# Designing a minibinder against gluconokinase

The target is gluconokinase from Gastropoda.

Target sequence: MNKSIIFVIMGVCGSGKTTVAGKLSKEIHCSYRDADNFHSEENKKKMASGYPLTDEVTETVCVETQTQIGPRSDLPRQDRIPWLLAIYGYIKSLSDSNTPGIVTCSALKRKYRDILVFGEDALRKEHAGTQENGCPVLFVYLKGSPTLISARLKERKGHFMPAELLQSQIDILEEPDEFERHVTVDIDCSVDTIVSSIIKHIK

Starting binder: NGKKLSEKEKKELLETMKEYIVQFAATAFELMEKNGSFDEDKLIKVMKEIMKEAKKQGFSKEDLDKLESIFEEYIKLFKKLQQ

Predicted complex (target, then binder):
Amino acid sequence: MNKSIIFVIMGVCGSGKTTVAGKLSKEIHCSYRDADNFHSEENKKKMASGYPLTDEVTETVCVETQTQIGPRSDLPRQDRIPWLLAIYGYIKSLSDSNTPGIVTCSALKRKYRDILVFGEDALRKEHAGTQENGCPVLFVYLKGSPTLISARLKERKGHFMPAELLQSQIDILEEPDEFERHVTVDIDCSVDTIVSSIIKHIK
Amino acid sequence: NGKKLSEKEKKELLETMKEYIVQFAATAFELMEKNGSFDEDKLIKVMKEIMKEAKKQGFSKEDLDKLESIFEEYIKLFKKLQQ
Repeated sequence: MNKSIIFVIMGVCGSGKTTVAGKLSKEIHCSYRDADNFHSEENKKKMASGYPLTDEVTETVCVETQTQIGPRSDLPRQDRIPWLLAIYGYIKSLSDSNTPGIVTCSALKRKYRDILVFGEDALRKEHAGTQENGCPVLFVYLKGSPTLISARLKERKGHFMPAELLQSQIDILEEPDEFERHVTVDIDCSVDTIVSSIIKHIK
Repeated sequence: NGKKLSEKEKKELLETMKEYIVQFAATAFELMEKNGSFDEDKLIKVMKEIMKEAKKQGFSKEDLDKLESIFEEYIKLFKKLQQ
């Protein structure tokens, strides 16, 4: 039985998640959605069909997703749990319909990744977070040094990232371990090489 | 470096800066839970870096006020949680 894979492209800010997701989406012909578009209310029914099965709608959704940072971002993100559970619901809907998809999400802590895979079950204290056989989610961890990430960003016209932001994300990062379905990809190479590595991993 | 941004490029950078503020606040919250205290100096440092760059790029007062307002909301939140 061929099960569709839901890719979660993860890594610190500036690691290239959006670029990799866009290229991977084109290579495997699936939709991609940014986690920042999972704000509870507005992203529900009105954008429920925003994950198209056709190339035309897919292209439109990808552009809107990449250019939008959550519609009401004046609220503090002090409670990540409801946000992560919304993403889980989307991932589960894809999995239940055997539909491949891509989500970009920093997902820096093991607890966050467990919520994306197990939903509310991951909130229990005794939940070990072991990703068993048949897990539809593949975490794609884009790994790069702070120096590399900073250098890549400086090559872009008009790009800017605070040094303290990058360091703070590195400080909280918990790299995927052997109990998680993941592939770690070194970003010290071209986007084409990164995407080829991901595709090779699933074959 | 040193090149002027178009109005479209400024709007894109503004959204990126908003995302950076939100992401830093989220990591600061996680570090506060882990370490038992909030490092306000790091948040202020990030704020200063973002506001300095936004002013350098010629952001409108409206856009600068939006960025500053987001920072003020987070600073208030973290001070309240600290107490």

All structures and binding effects described here come from computation, not from measurement.

## Design 1: S69G

Here S69G is predicted to keep binding steady. Neither serine nor glycine at this spot in the binder's third helix makes lasting contact with the target, which may explain the tolerance, although the binder's placement shifts. The parent sequence, meaning the best design so far, remains the starting binder.

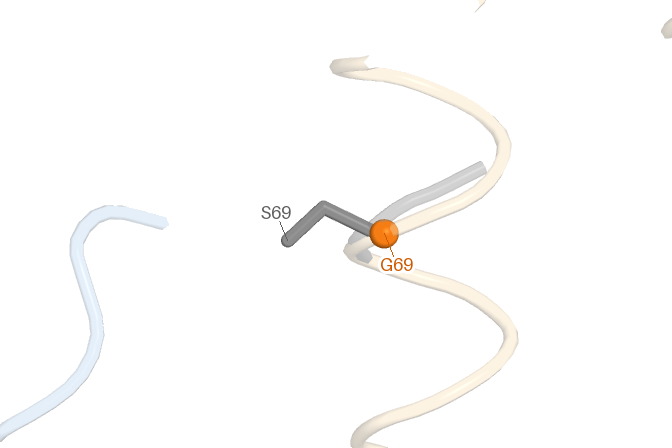
S69G, with the old side chain in gray and the new in orange; target residues, blue in these close-ups, are too distant to appear. Only one of the repeated predictions is pictured each time, with dashes for its possible hydrogen bonds; only those that persist from model to model count as bonds in the text.

## Design 2: V22P and T27Q

With V22P and T27Q in the first helix, predicted binding is far weaker than for the parent sequence. Binder Val22 has no steady partner, while Thr27 hydrogen-bonds to target Ser168 and rests against it and Ile172. The variant yields no reliable bound structure. Proline may break the helix, or glutamine may crowd the site; the pair cannot tell us which. Both are dropped.

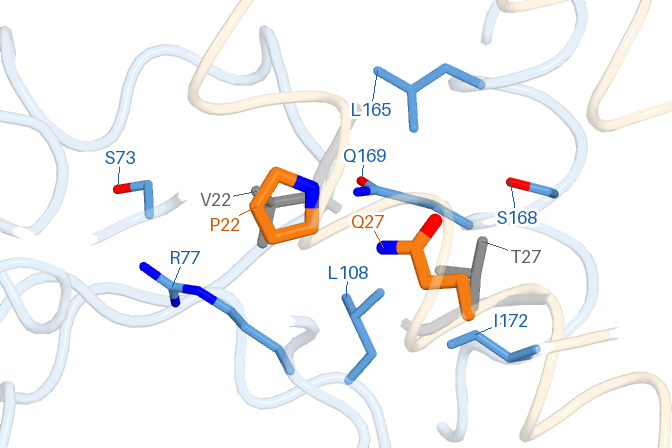
V22P and T27Q, with target residues including Ser168, Gln169 and Ile172.

## Design 3: E30Q

After E30Q, the binder is expected to match the parent sequence in affinity. Glu30, in its first helix, forms a salt bridge with target Lys109, hydrogen-bonds to Tyr112 and touches Ile172. Glutamine keeps the last two contacts, while the binder shifts and its Thr27 loses the hydrogen bond to target Ser168. The charge at position 30 seems dispensable, but with nothing gained, Glu30 stays.

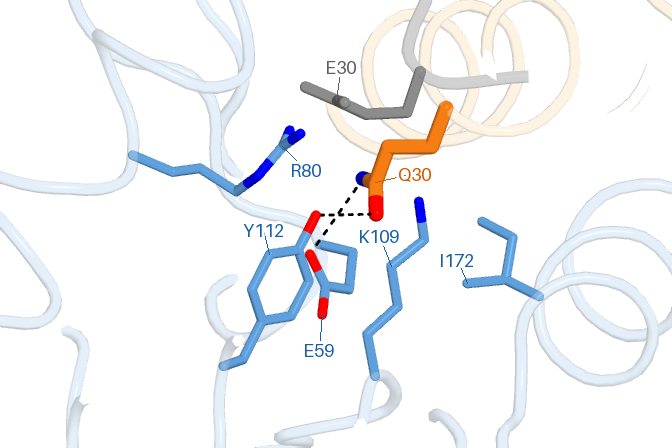
E30Q, with target residues including Lys109, Tyr112 and Ile172.

## Design 4: K45N and I50W

The computed outcome of K45N with I50W is a greatly destabilized complex. In the binder's second helix, Lys45 grazes target Glu164, and Ile50 sits against target Phe160 and Pro162. The variant cannot be placed with confidence. Tryptophan may be too bulky for that contact, though neither swap is tested alone. Neither is kept.

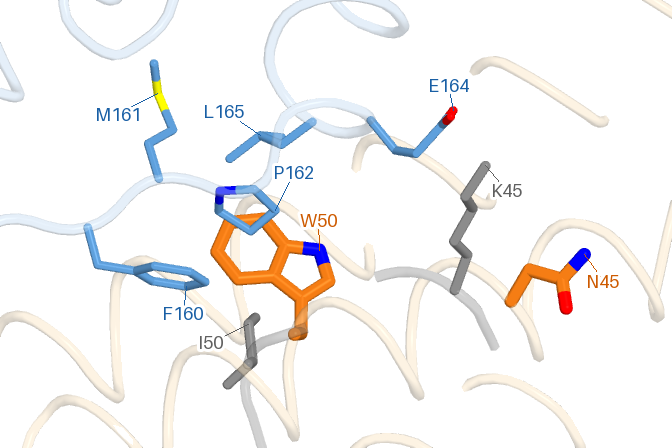
K45N and I50W, with target residues including Phe160, Pro162 and Glu164.

## Design 5: E9R

Think of E9R as a predicted downgrade to binding. Glu9, early in the binder's first helix, forms a salt bridge with target Lys157. Arginine hardly reaches that lysine, and as the binder moves, its Leu5 leaves target Gly158. Replacing an attractive pair with two positive charges is the likely cost. Glu9 is retained.

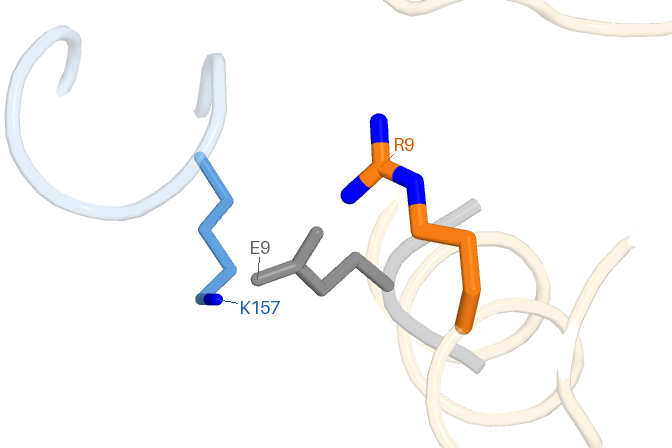
E9R beside target Lys157.

## Design 6: E49Y

Here E49Y sharply lowers predicted binding. Glu49, in the binder's second helix, lies against target Pro162, whereas tyrosine gives no trustworthy bound arrangement. A rigid aromatic ring may fit poorly beside this target loop, but there are no new contacts to confirm that. The swap is discarded.

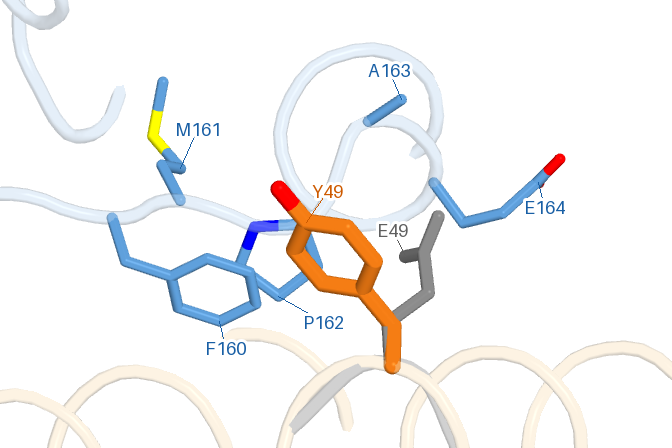
E49Y with the target stretch from Phe160 to Glu164.

## Design 7: T27D

With T27D in place, modelled binding is stronger than for the parent sequence. Aspartate preserves threonine's hydrogen bond to target Ser168 and its packing against Ser168 and Ile172, and adds a hydrogen bond to Gln169. The binder resettles, its Gln23 giving up a hydrogen bond to target Gln169 and leaning on Leu165. A short side chain with a forked polar end appears to suit these neighboring polar residues on the target helix. T27D joins the parent sequence.

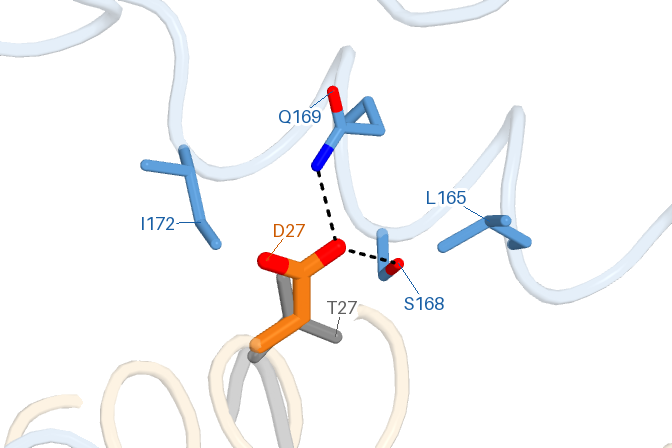
T27D with target Leu165, Ser168, Gln169 and Ile172.

## Design 8: N1S

After N1S, computed affinity is level with the parent sequence. Asn1, in the binder's opening loop, only brushes target Lys157, and serine has no lasting contact. There is probably little to lose at this tip, and Asn1 stays.

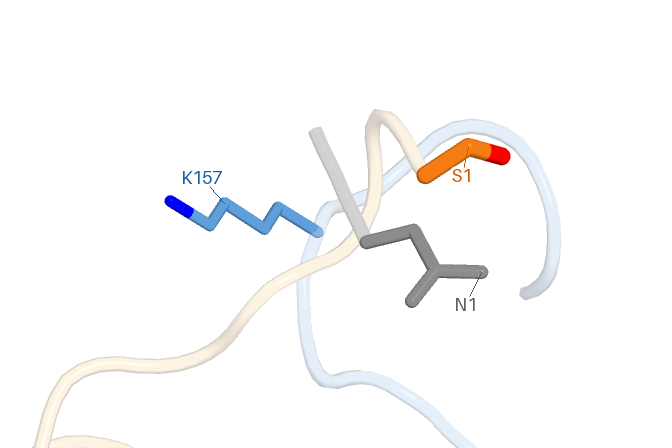
N1S near target Lys157.

## Design 9: E30H and E33H

The predicted outcome of E30H with E33H is a less stable complex. By now, binder Glu30 also touches target Arg77, with which Glu33, a helical turn along, forms a salt bridge. His30 keeps the hydrogen bond to target Tyr112 and touches Lys109 without the former salt bridge, while His33 merely skims target Glu64. The binder shifts, and its Phe29 comes away from target Arg77.

Since E30Q was tolerated, suspicion falls on position 33 or on losing both negative charges, though histidine's shape may also matter. Both glutamates stay.

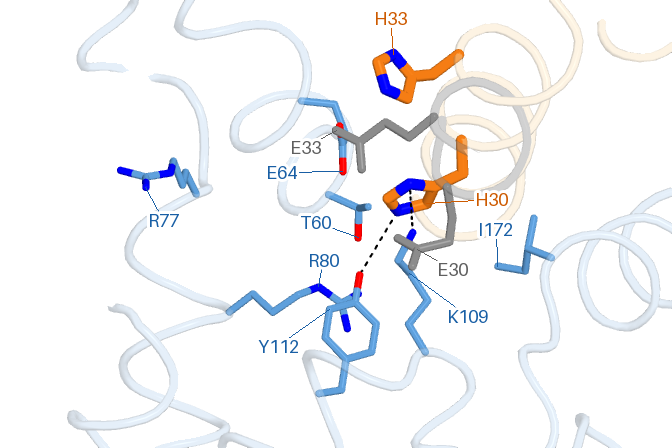
E30H and E33H, with target residues including Glu64, Arg77, Lys109 and Tyr112.

## Design 10: V46M

Think of V46M as an upgrade to predicted binding. From the binder's second helix, methionine meets the same target residues as valine, Pro162 and Glu164. The differences arise elsewhere as the binder repositions. Its Lys42 gains a salt bridge with target Asp171, and its Leu13 and Glu49 reach target Phe160 and Ala163, respectively. In exchange, binder Lys45 loses a salt bridge with target Glu164, and binder Glu30 and Leu31 leave target Ile172 and Ser168.

The longer, flexible nonpolar side chain may let the whole interface seat better. V46M is carried forward.

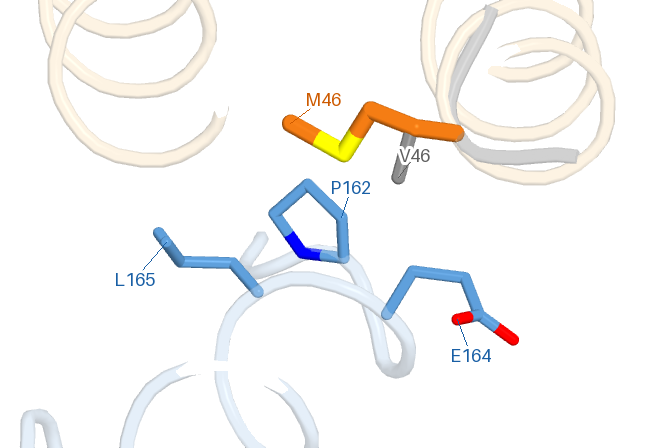
V46M with target Pro162, Glu164 and Leu165.

## Design 11: F24Q and Y74F

Here F24Q and Y74F greatly reduce modelled binding. Phe24, in the binder's first helix, lies across target Glu164, Leu165 and Ser168, while Tyr74, in its third, touches target Pro52. No dependable complex emerges for the variant. Losing the hydrophobic ring at 24 seems a likelier cause than losing a hydroxyl at 74, but the effects are not separated. Both swaps are dropped.

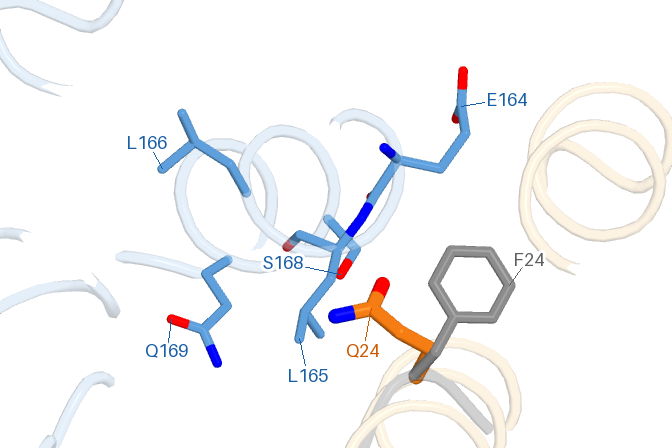
F24Q, with target residues including Glu164, Leu165 and Ser168.

## Design 12: V22L and F29L

With V22L and F29L in the first helix, predicted binding is about the same as for the parent sequence. Leu22 loses valine's faint contact with target Leu53. Binder Phe29 rests on target Arg72, Leu75 and Pro76, whereas Leu29 just grazes Arg77. The binder shifts, and its Tyr74 leaves target Pro52. The contacts do not explain why these losses cost so little. Neither swap is adopted.

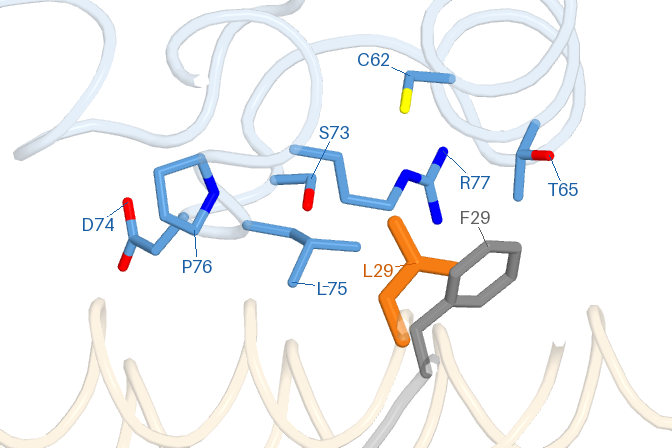
F29L, with target residues including Leu75, Pro76 and Arg77.

## Design 13: V22D and Q23M

After V22D and Q23M, the binder is predicted to gain affinity over the parent sequence. Where Val22 barely reaches target Leu53, Asp22 sits against target Thr67 and forms a salt bridge with Arg72. Met23, like glutamine, lightly touches target Arg80, Leu165 and Gln169, and also brushes Cys13. The binder's placement changes, taking its Tyr74 off target Pro52.

The new charge pair is a plausible source of the gain, but methionine may contribute too. Both swaps enter the parent sequence.

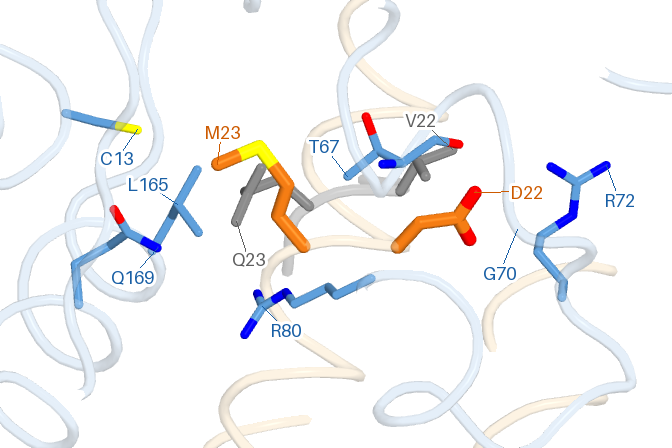
V22D and Q23M, with target residues including Cys13, Thr67, Arg72 and Arg80.

## Design 14: D27N

D27N leaves the computed stability of the complex essentially unchanged. At this stage, binder Asp27 has a salt bridge with target Arg80 alongside its earlier contacts. Asparagine hydrogen-bonds to target Arg80 and Ser168 and keeps the packing on Ser168 and Ile172, but loses the bond to Gln169. This suggests that compact shape and hydrogen bonding matter more than charge or that particular partner. Asp27 stays.

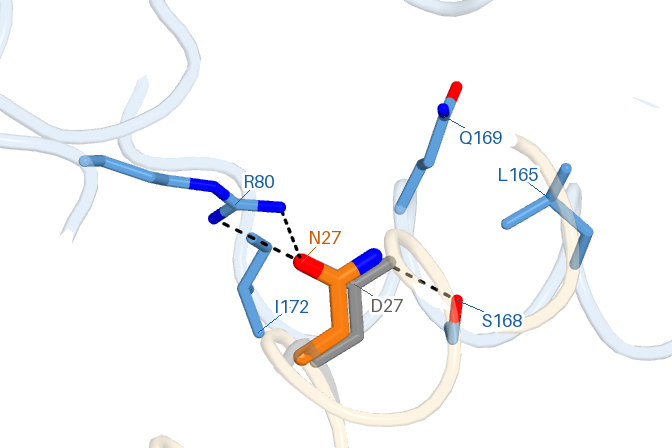
D27N, with target residues including Arg80, Ser168, Gln169 and Ile172.

## Design 15: K55R

Think of K55R as neutral for predicted binding. The swap conserves a positive charge in the binder's second helix, and neither side chain steadily engages the target, which probably accounts for the result. Lys55 remains.

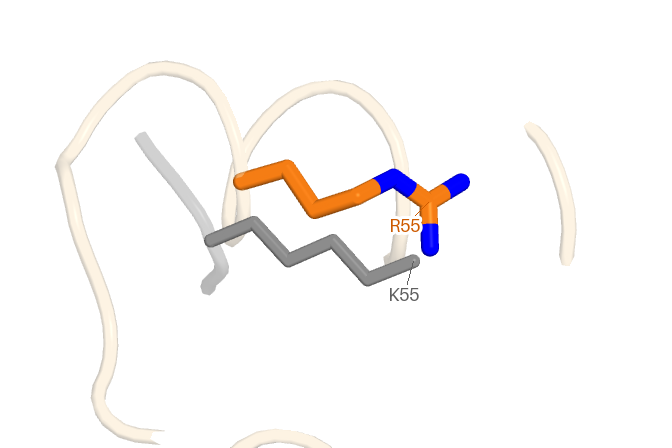
K55R, with no target residue near enough to draw.

## Design 16: G58E

Here G58E is expected to hold binding steady. Position 58 lies in the loop after the binder's second helix, where neither residue finds a lasting target partner, so the added charge apparently goes unused. Gly58 remains.

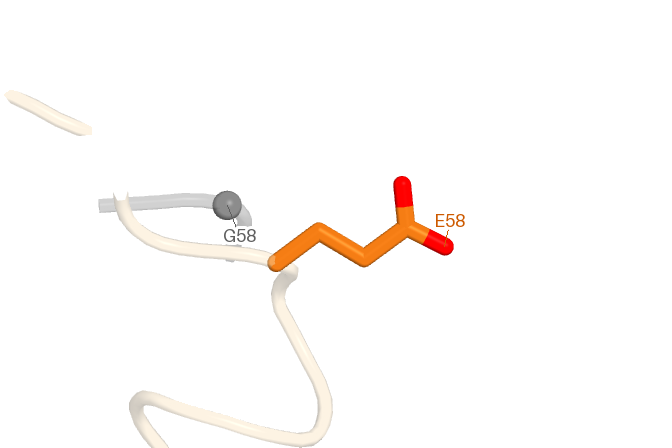
G58E, with no target residue close enough to show.

## Design 17: M46H

With M46H in place, predicted binding is far weaker than for the parent sequence. Binder Met46 nestles against target Pro162 and Glu164, but the histidine variant has no convincing bound position. Since valine and methionine both fit, this site seems to prefer an aliphatic side chain to a rigid polar ring. Met46 is kept.

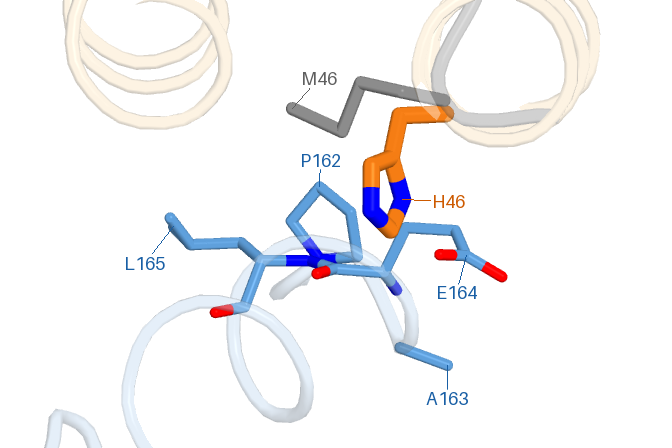
M46H with target Pro162, Ala163, Glu164 and Leu165.

## What this target wants from a binder

The best design overall is Design 13, which carries V22D, Q23M, T27D and V46M and is predicted to bind far better than the starting binder, with a confidently modelled interface.

Final sequence: NGKKLSEKEKKELLETMKEYIDMFAADAFELMEKNGSFDEDKLIKMMKEIMKEAKKQGFSKEDLDKLESIFEEYIKLFKKLQQ

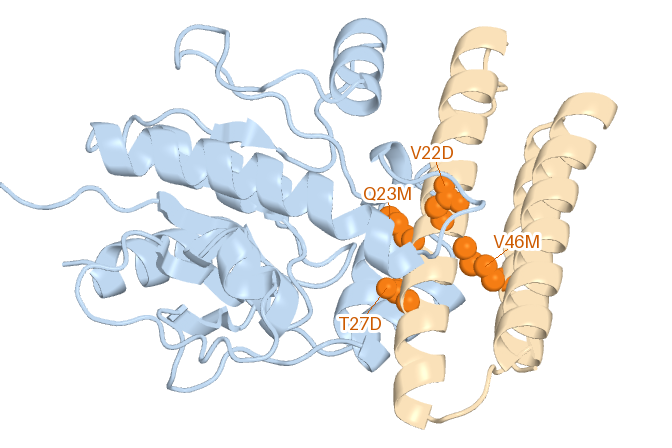
The final complex, with the target pale blue, the binder pale orange and the side chains that differ from the start as orange spheres.

The predictions favor a largely hydrophobic cover over the target stretch from Phe160 to Leu165, supplied by binder Met17, Tyr20, Phe24, Met46 and Ile50. Binder Tyr20 and Glu49 add hydrogen bonds to the target backbone there. Of the residues tried at position 46, flexible, nonpolar methionine does best.

Beside that patch, they favor a compact hydrogen-bonding residue at binder position 27, aspartate or asparagine, facing target Ser168 and Arg80. Complementary charges surround it: binder Asp22 with target Arg72, binder Lys42 with target Asp171, and binder Glu30 with target Lys109. Glutamine is tolerated at 30, and Asp22 is tested only together with Met23.

The predictions argue against histidine at binder position 46, tyrosine at 49 and, at least in the starting binder, arginine at 9. They also disfavor four pairs whose members cannot be blamed individually: V22P with T27Q, K45N with I50W, E30H with E33H, and F24Q with Y74F. The swaps at positions 1, 55, 58 and 69, which have little or no target contact, offer no predicted gain.